Student: What is the target?

Tutor: A transposase from Betaproteobacteria, or possibly one domain of it. The site is a helical face, rich in acidic side chains with hydrophobic patches between them, plus neighbouring loops.

Student: Here is the target sequence: MAGLATIEEFEEDLEALYETHPDVAGLIDALIEELGNDEDYLQTLLDDVPKWHFMYQPAFEFKLFSEARKSNRSIYSLKLYDLDGSKIPFRVFVTYDRAVNEYLVLSVQPRKTCYDTSTADYRDLCDRYDRLNIFAH

And the starting minibinder, our first template: ESEEERRFRILVEATIEFRRQTRNADGPEVRRAFRRVRETFRERLGEGADFELFMAFLRLAFS

Predicted complex (target, then binder):
């Protein structure tokens, strides 16, 4: 069955977010915990992307992060909806390790800068992905 | 006490305690306080009900 784990750097990102945007951080933390406990849902998550998961709690959109795909990196974004149905101004970045059937949560970043490939934040996301060595071959 | 009144009391008590615990708290402390709220809801209401109350908690605590 599919699993979900987090890397240490994501946990650090999340703790920092709790200081600046505690309600957003709490919502993200809740989604990651719920998905981590929902092996059946995780098993089918990649079957239909991009997809809006309106009935999930918290609700989210799951899709390929096209900027990373251009550099041959298979990274996906989670875009959460707040209590009013608006997208929160942060993105959660995830990859999938087919060899062990496990999603890995890599990063949480502001929407405003996450698509700019010239930023240190984007390079850091790529470095986190590359260290996992999922698609080395 | 009706089930609705009980849920509201649990929500309000958790919110008051959360605010007390997080006054001048750092990120890890706030995260632990959020975890306690979720644990309280699971213990008192069970797995199926805890998330709806958590959403109400977010509205109350951060409105």
């Amino acid at each position: 069955m599919a699993g979900l784990a987090t890397i240490e750097e994501f946990e650090e990102d999340l703790e920092a977010l709790y200081e600046t945007h505690p309600d957003v951080a709490g919502l993200i933390d809740a989604l990651i915990e719920e998905l981590g406990n929902d092996e059946d849902y995780l098993q089918t998550l990649l079957d239909d992307v991009p997809k809006w998961h309106f009935m999930y709690q918290p609700a989210f959109e799951f899709k390929l992060f096209s900027e990373a795909r251009k550099s041959n990196r298979s990274i996906y974004s989670l875009k959460l909806y707040d209590l009013d149905g608006s997208k929160i101004p942060f993105r959660v970045f995830v990859t999938y390790d087919r060899a062990v059937n496990e999603y890995l949560v890599l990063s949480v970043q502001p929407r405003k800068t996450c698509y700019d490939t010239s930023t240190a934040d984007y390079r850091d996301l790529c470095d986190r992905y590359d260290r996992l060595n999922i698609f080395a071959h | 006490e009706s089930e609705e009144e009980r849920r509201f009391r649990i929500l309000v008590e958790a919110t008051i305690e959360f605010r007390r615990q997080t006054r001048n708290a750092d990120g890890p402390e706030v995260r632990r306080a959020f975890r306690r709220v979720r644990e309280t809801f699971r213990e008192r209401l069970g797995e199926g009900a805890d998330f709806e109350l958590f959403m109400a908690f977010l509205r109350l605590a951060f409105s």

Tutor: Its second and third helices form the interface. All structures and binding outcomes here come from computation, not from experiment.

Student: Does T22D/N24D/F57L improve complementarity with the target?

Tutor: No, predicted binding worsens sharply, and no reliable pose emerges. None of these binder residues had a stable target contact, so the interface offers no explanation.

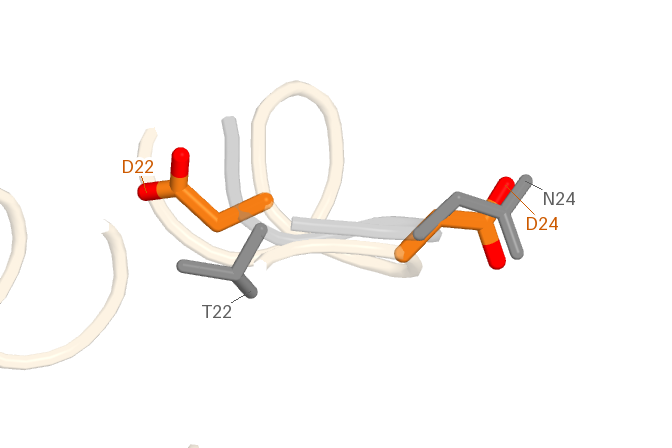
T22D and N24D overlaid on the earlier pose, with old side chains gray, new ones orange and target residues, too distant to draw here, otherwise blue. Only one of the repeated predictions is pictured each time, with dashes for its possible hydrogen bonds; the description keeps to bonds found in a majority of the models.

Student: Does the binder attach better after R38M/F54Y/F62L?

Tutor: No, about as before in the prediction. Met38 keeps the target's Ala30 but loses the salt bridges to Glu33 and Glu34. Tyr54 also keeps Ala30, and Leu62 still covers Pro22 and Asp23. A new bridge from binder Arg35 to target Asp29 may compensate.

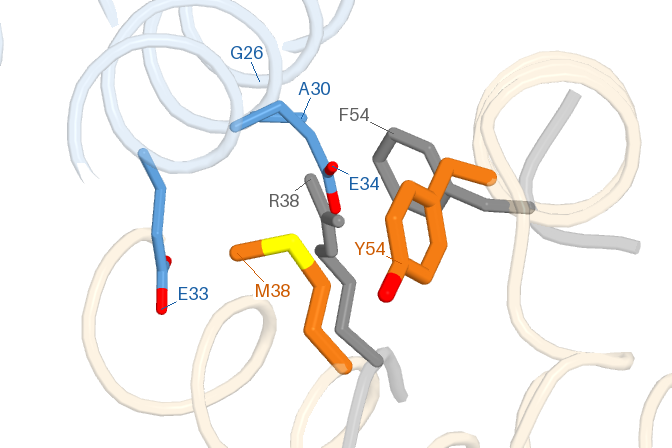
R38M and F54Y beside target Gly26, Ala30, Glu33 and Glu34.

Student: Is the F34L/F51H/F62D variant an improvement?

Tutor: No, a large predicted step backward, with no trustworthy pose. Binder Phe34 lay against the target's Tyr18, Pro22 and Gly26, Phe51 against Gln57 and Pro58, and Phe62 against Pro22 and Asp23. Losing these rings plausibly strips away packing, and Asp62 could repel Asp23.

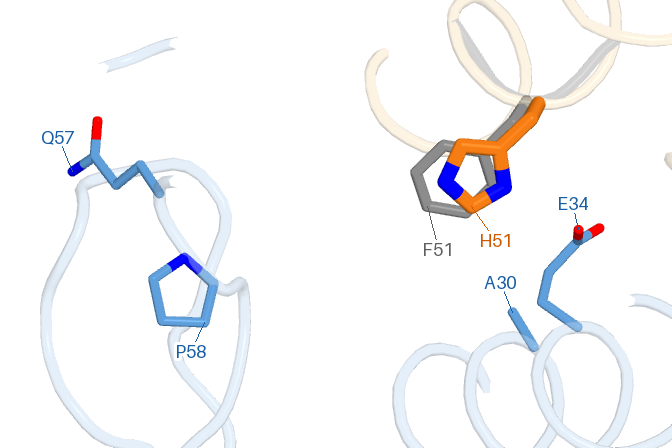
F51H near target Ala30, Glu34, Gln57 and Pro58.

Student: Does R42H give a better fit?

Tutor: No, modelled binding worsens. Arg42, on the binder's second helix, paired with the target's Glu33. Histidine, shorter and mostly uncharged, makes no lasting contact, which probably accounts for the loss on this template.

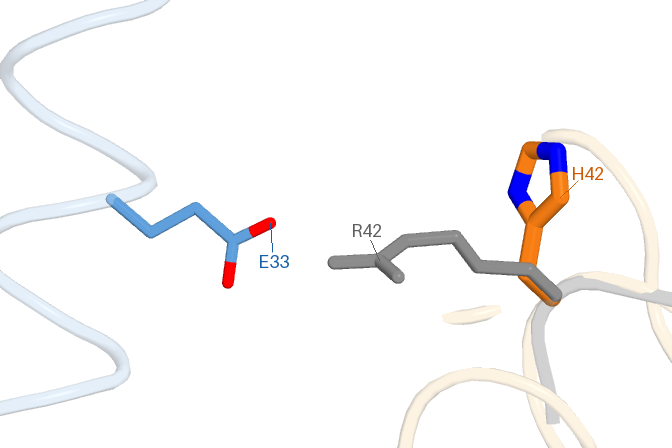
R42H beside target Glu33.

Student: Does F34Y help the binder hold on?

Tutor: No, it is predicted to attach far less well. The ring keeps the target's Tyr18 and Gly26 but trades Pro22 for Asp29, while binder Arg38 loses its bridge to Glu34. The added hydroxyl may be hard to accommodate, though the contacts hardly explain so large a drop.

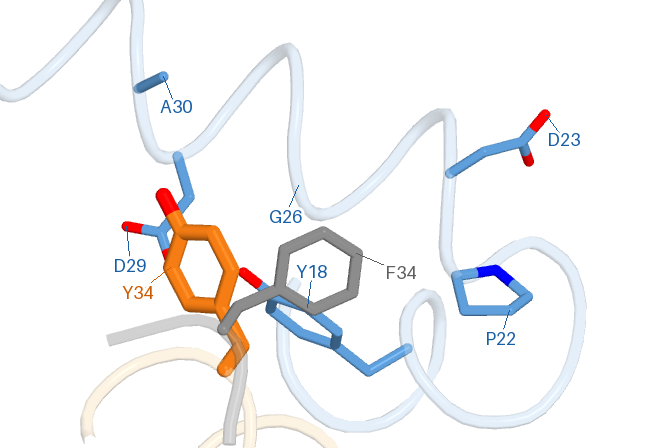
F34Y among target Tyr18, Pro22, Gly26 and Asp29.

Student: Does G27E/R31H/F34Y improve on the template?

Tutor: No, it is computed to be far worse and finds no dependable pose. Binder Gly27 made a backbone hydrogen bond to the target's Glu19, and Arg31 bridged Glu11, Glu15 and Asp29. Adding an acid and removing a cation should suit this surface poorly, but F34Y was damaging even alone.

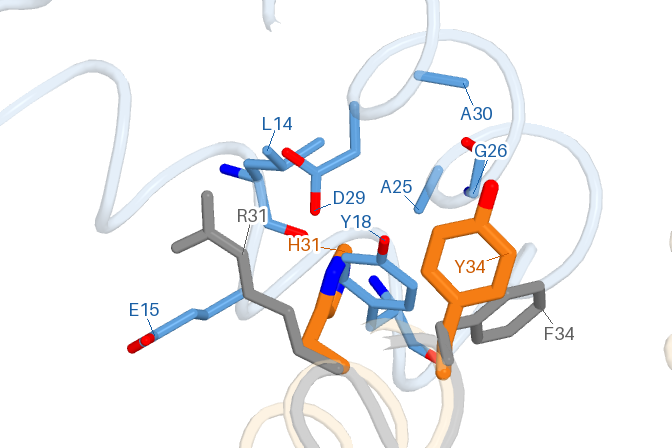
R31H and F34Y overlaid on the earlier pose, near target Glu15, Tyr18 and Asp29.

Student: Is complementarity better with P28F?

Tutor: No, predicted binding falls steeply. Pro28, early in the binder's second helix, rested on the target's Glu15, which phenylalanine only grazes. The pose moves, and binder Phe51 leaves Gln57 and Pro58. The ring may be too bulky here.

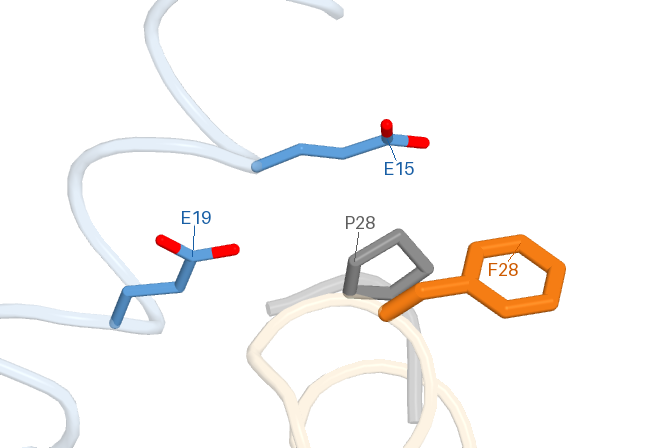
P28F near target Glu15 and Glu19.

Student: Is attachment stronger after G27M/E52D/F62I?

Tutor: No, the prediction is much weaker, without a credible pose. Binder Gly27 sat close against the target's Glu19, so a side chain might crowd it. Glu52 only brushed Gln57, and Phe62 covered Pro22 and Asp23. No single mutation can be blamed.

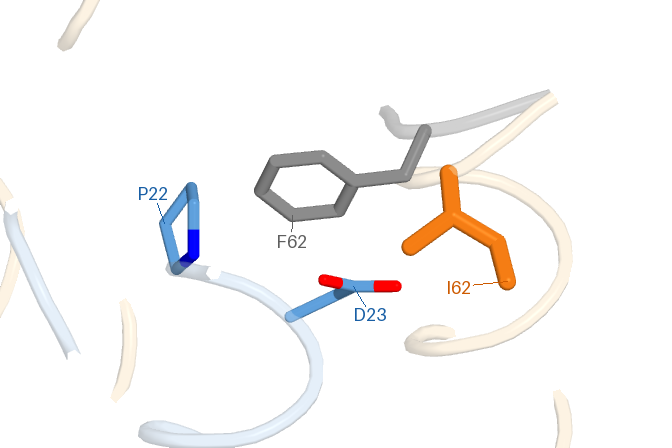
F62I beside target Pro22 and Asp23.

Student: Is P28S/E52N/M55R a step forward?

Tutor: Yes, a predicted improvement, and it becomes the template. On the binder's third helix, Arg55 keeps methionine's contacts with the target's Leu27 and Leu83, adds Ala59, and hydrogen-bonds to the Tyr81 backbone. Arginine's long stem can pack while its tip reaches carbonyl oxygens. Ser28 and Asn52 touch little, and binder Phe51 moves onto target Leu31. Arg55 is the likeliest contributor, but it is not isolated.

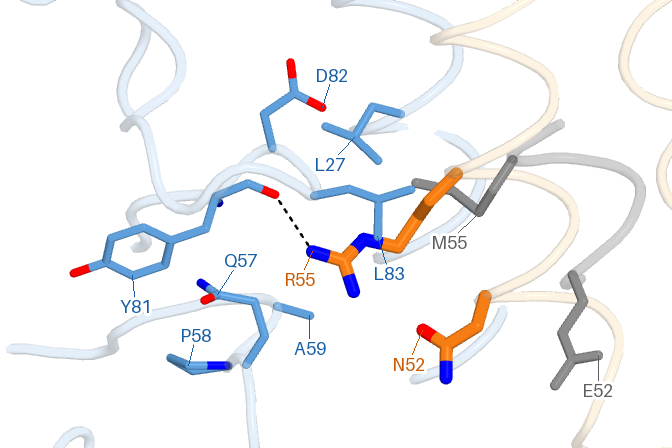
M55R and E52N near target Leu27, Ala59, Tyr81 and Leu83.

Student: Does D26G/F51Y/S63R improve the fit?

Tutor: No, computed binding worsens. Gly26 removes a binder loop charge close to the target's like-charged Glu19. Tyr51 keeps Leu27, Ala30 and Leu31 and hydrogen-bonds to the Leu27 backbone, while Arg63 finds no partner. These contacts look harmless and leave the decline unexplained.

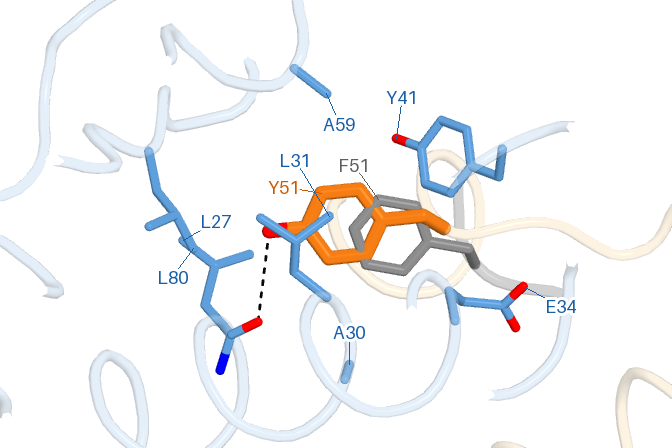
F51Y among target Leu27, Ala30, Leu31 and Ala59.

Student: Does the binder attach better with F54I?

Tutor: Yes, it is predicted to, and this variant is the new template. Phe54, on the binder's third helix, leaned on the target's Ala30, which isoleucine scarcely reaches. Elsewhere, binder Ser28 gains a hydrogen bond to Glu15, and Arg31 gains Leu14 and a bridge to Glu15, although Phe34 leaves Tyr18 and Pro22. The smaller side chain may let the helices seat better.

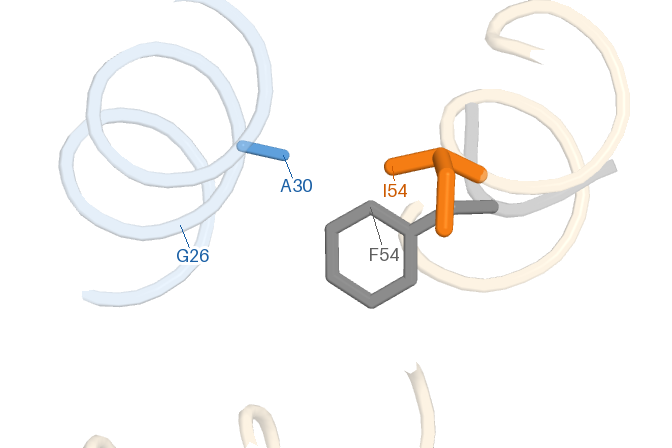
F54I near target Gly26 and Ala30.

Student: Is D26K/F34V/R38Y an improvement?

Tutor: No, a step backward in the prediction. Lys26 hardly meets the target's Glu19, and Val34 exchanges Gly26 and Ala30 for Tyr18. Tyr38 hydrogen-bonds to the target's Gly26 backbone but gives up the Glu33 bridge. Binder Arg35 gains bridges to Asp29 and Glu33, apparently too little to offset the changed packing.

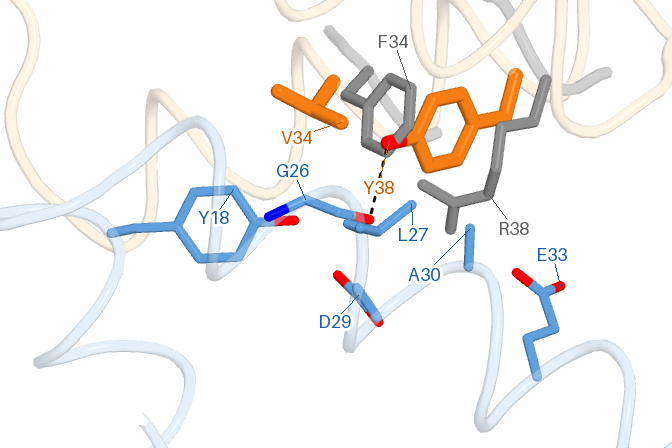
R38Y and F34V near target Tyr18, Gly26, Ala30 and Glu33.

Student: Does R42H/F51Y/S63Q improve complementarity?

Tutor: No, predicted binding is essentially unchanged. His42 loses the target's Glu33, Tyr51 keeps its packing and adds a hydrogen bond to the Leu27 backbone, and Gln63 stays free. The new bond may offset the lost bridge, or that bridge may matter less now.

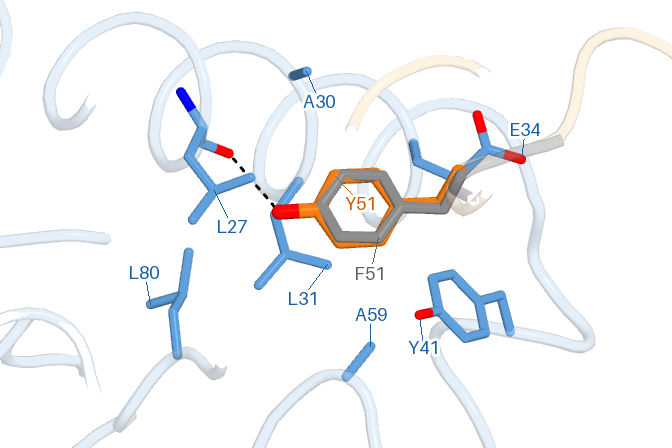
F51Y beside target Leu27, Ala30, Leu31 and Ala59.

Student: Does V30I/R42H/E43R tighten attachment?

Tutor: No, it is modelled about as before. The larger Ile30 keeps the target's Tyr18 and adds Pro22, His42 again loses Glu33, and Arg43 has no steady partner. The Arg42 bridge seems dispensable in this combination too.

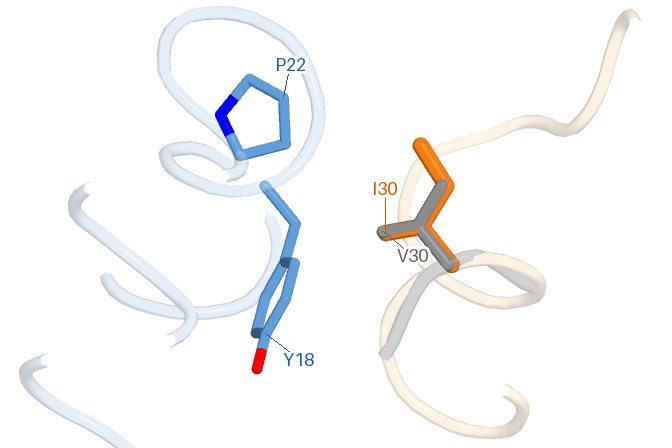
V30I beside target Tyr18 and Pro22.

Student: Does F51Y/R55L/S63R beat the template?

Tutor: No, it is a large predicted setback. Leu55 still touches the target's Leu27 and Leu83 but cannot make arginine's hydrogen bonds to the Tyr81 and Asp82 backbone. Tyr51 loses Ala30, and Arg63 stays unengaged. The missing bonds are a plausible cause, although the other mutations also appeared in an earlier weaker variant.

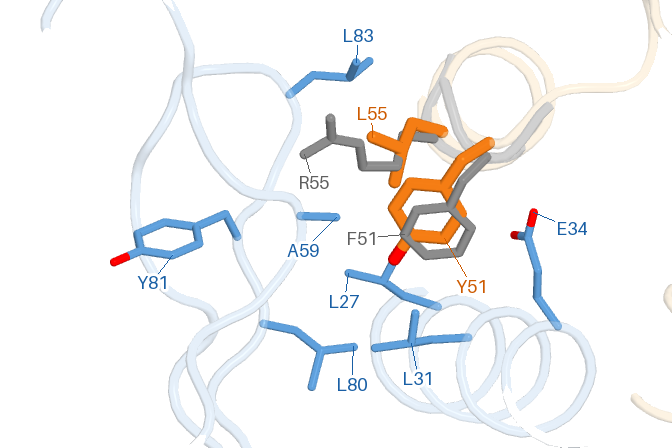
F51Y and R55L near target Leu27, Leu31, Tyr81 and Leu83.

Student: Is the fit better with R38L/R55Y/A56F?

Tutor: No, computed binding is much worse. Leu38 keeps the target's Ala30 but loses Glu33. Tyr55 hydrogen-bonds to the Tyr81 backbone but no longer to Asp82, and Phe56 makes no stable contact. A neutral ring may be a poor substitute for arginine at this loop.

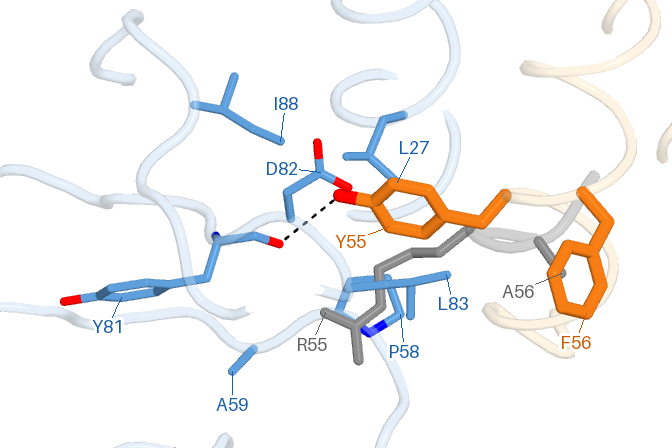
R55Y and A56F near target Leu27, Tyr81, Asp82 and Leu83.

Student: Does R31Q/N52D/R55P make it attach better?

Tutor: No, far less well in the prediction. Gln31 keeps the target's Tyr18 but loses Leu14 and the bridges to Glu11, Glu15 and Asp29. Asp52 drops a faint contact with Leu83. Pro55 retains only Leu83 and may distort the binder's helix. Losing either arginine could be costly.

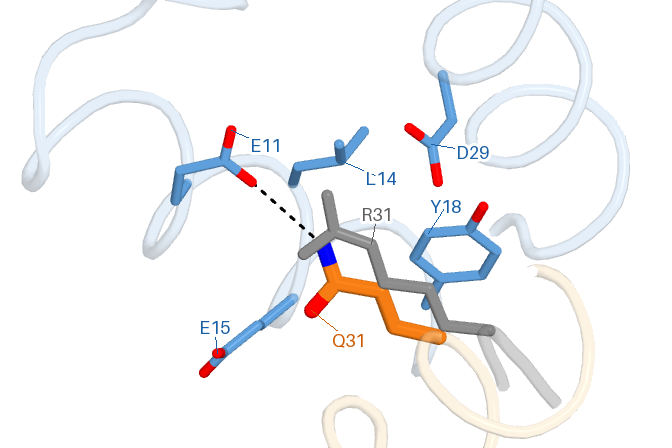
R31Q among target Glu11, Leu14, Glu15, Tyr18 and Asp29.

Student: Is the R38E/F51S/R55Q variant an improvement?

Tutor: No, a large predicted step backward. Glu38 puts a like charge beside the target's Glu33, and Ser51 abandons Leu27, Ala30, Leu31 and Ala59. Gln55 keeps Leu27 and Leu83 without the backbone hydrogen bonds. Charge, packing and hydrogen bonding probably all suffer.

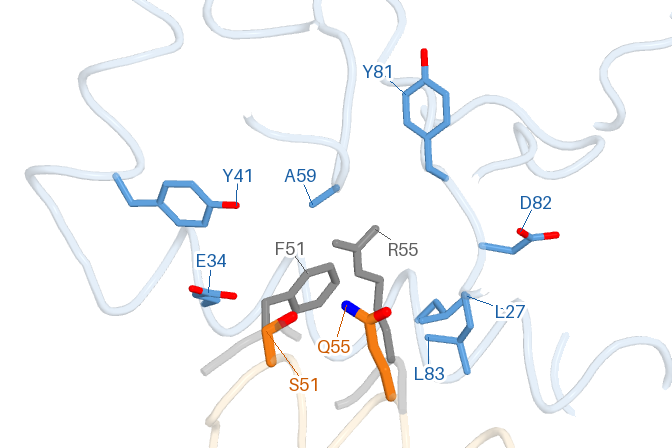
R55Q and F51S near target Leu27, Ala59, Tyr81 and Leu83.

Student: Which design is best overall?

Tutor: The one carrying P28S/E52N/F54I/M55R, predicted to bind far better than the start, with a confidently modelled interface. Its sequence is: ESEEERRFRILVEATIEFRRQTRNADGSEVRRAFRRVRETFRERLGEGADFNLIRAFLRLAFS

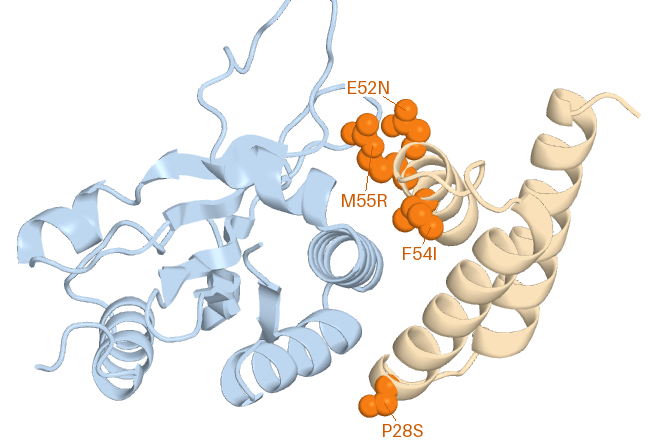
The final complex, with the target pale blue, the binder pale orange and changed side chains as orange spheres.

Student: What does this target want from a binder?

Tutor: The predictions favor arginines facing its acids and exposed backbone, with hydrophobic packing between. Binder Arg31 pairs with the target's Glu11, Glu15 and Asp29. Arg55 lies along Leu27 and Leu83 and bonds to the Tyr81 and Asp82 backbone; every variant replacing it fares far worse, though always with other mutations. Binder Arg38 and Arg42 bridge Glu33 but seem more replaceable.

For packing, they favor binder Phe34 over the target's Gly26 and Ala30, an aromatic ring at binder position 51 against Leu27 and Leu31, and a hydrophobic residue at 62 over Pro22 and Asp23. On the binder, they also favor keeping Gly27, a small residue at 28, and isoleucine over phenylalanine at 54. They argue against tyrosine at 34, a bulky ring at 28 and, less certainly, new acids facing this acidic surface.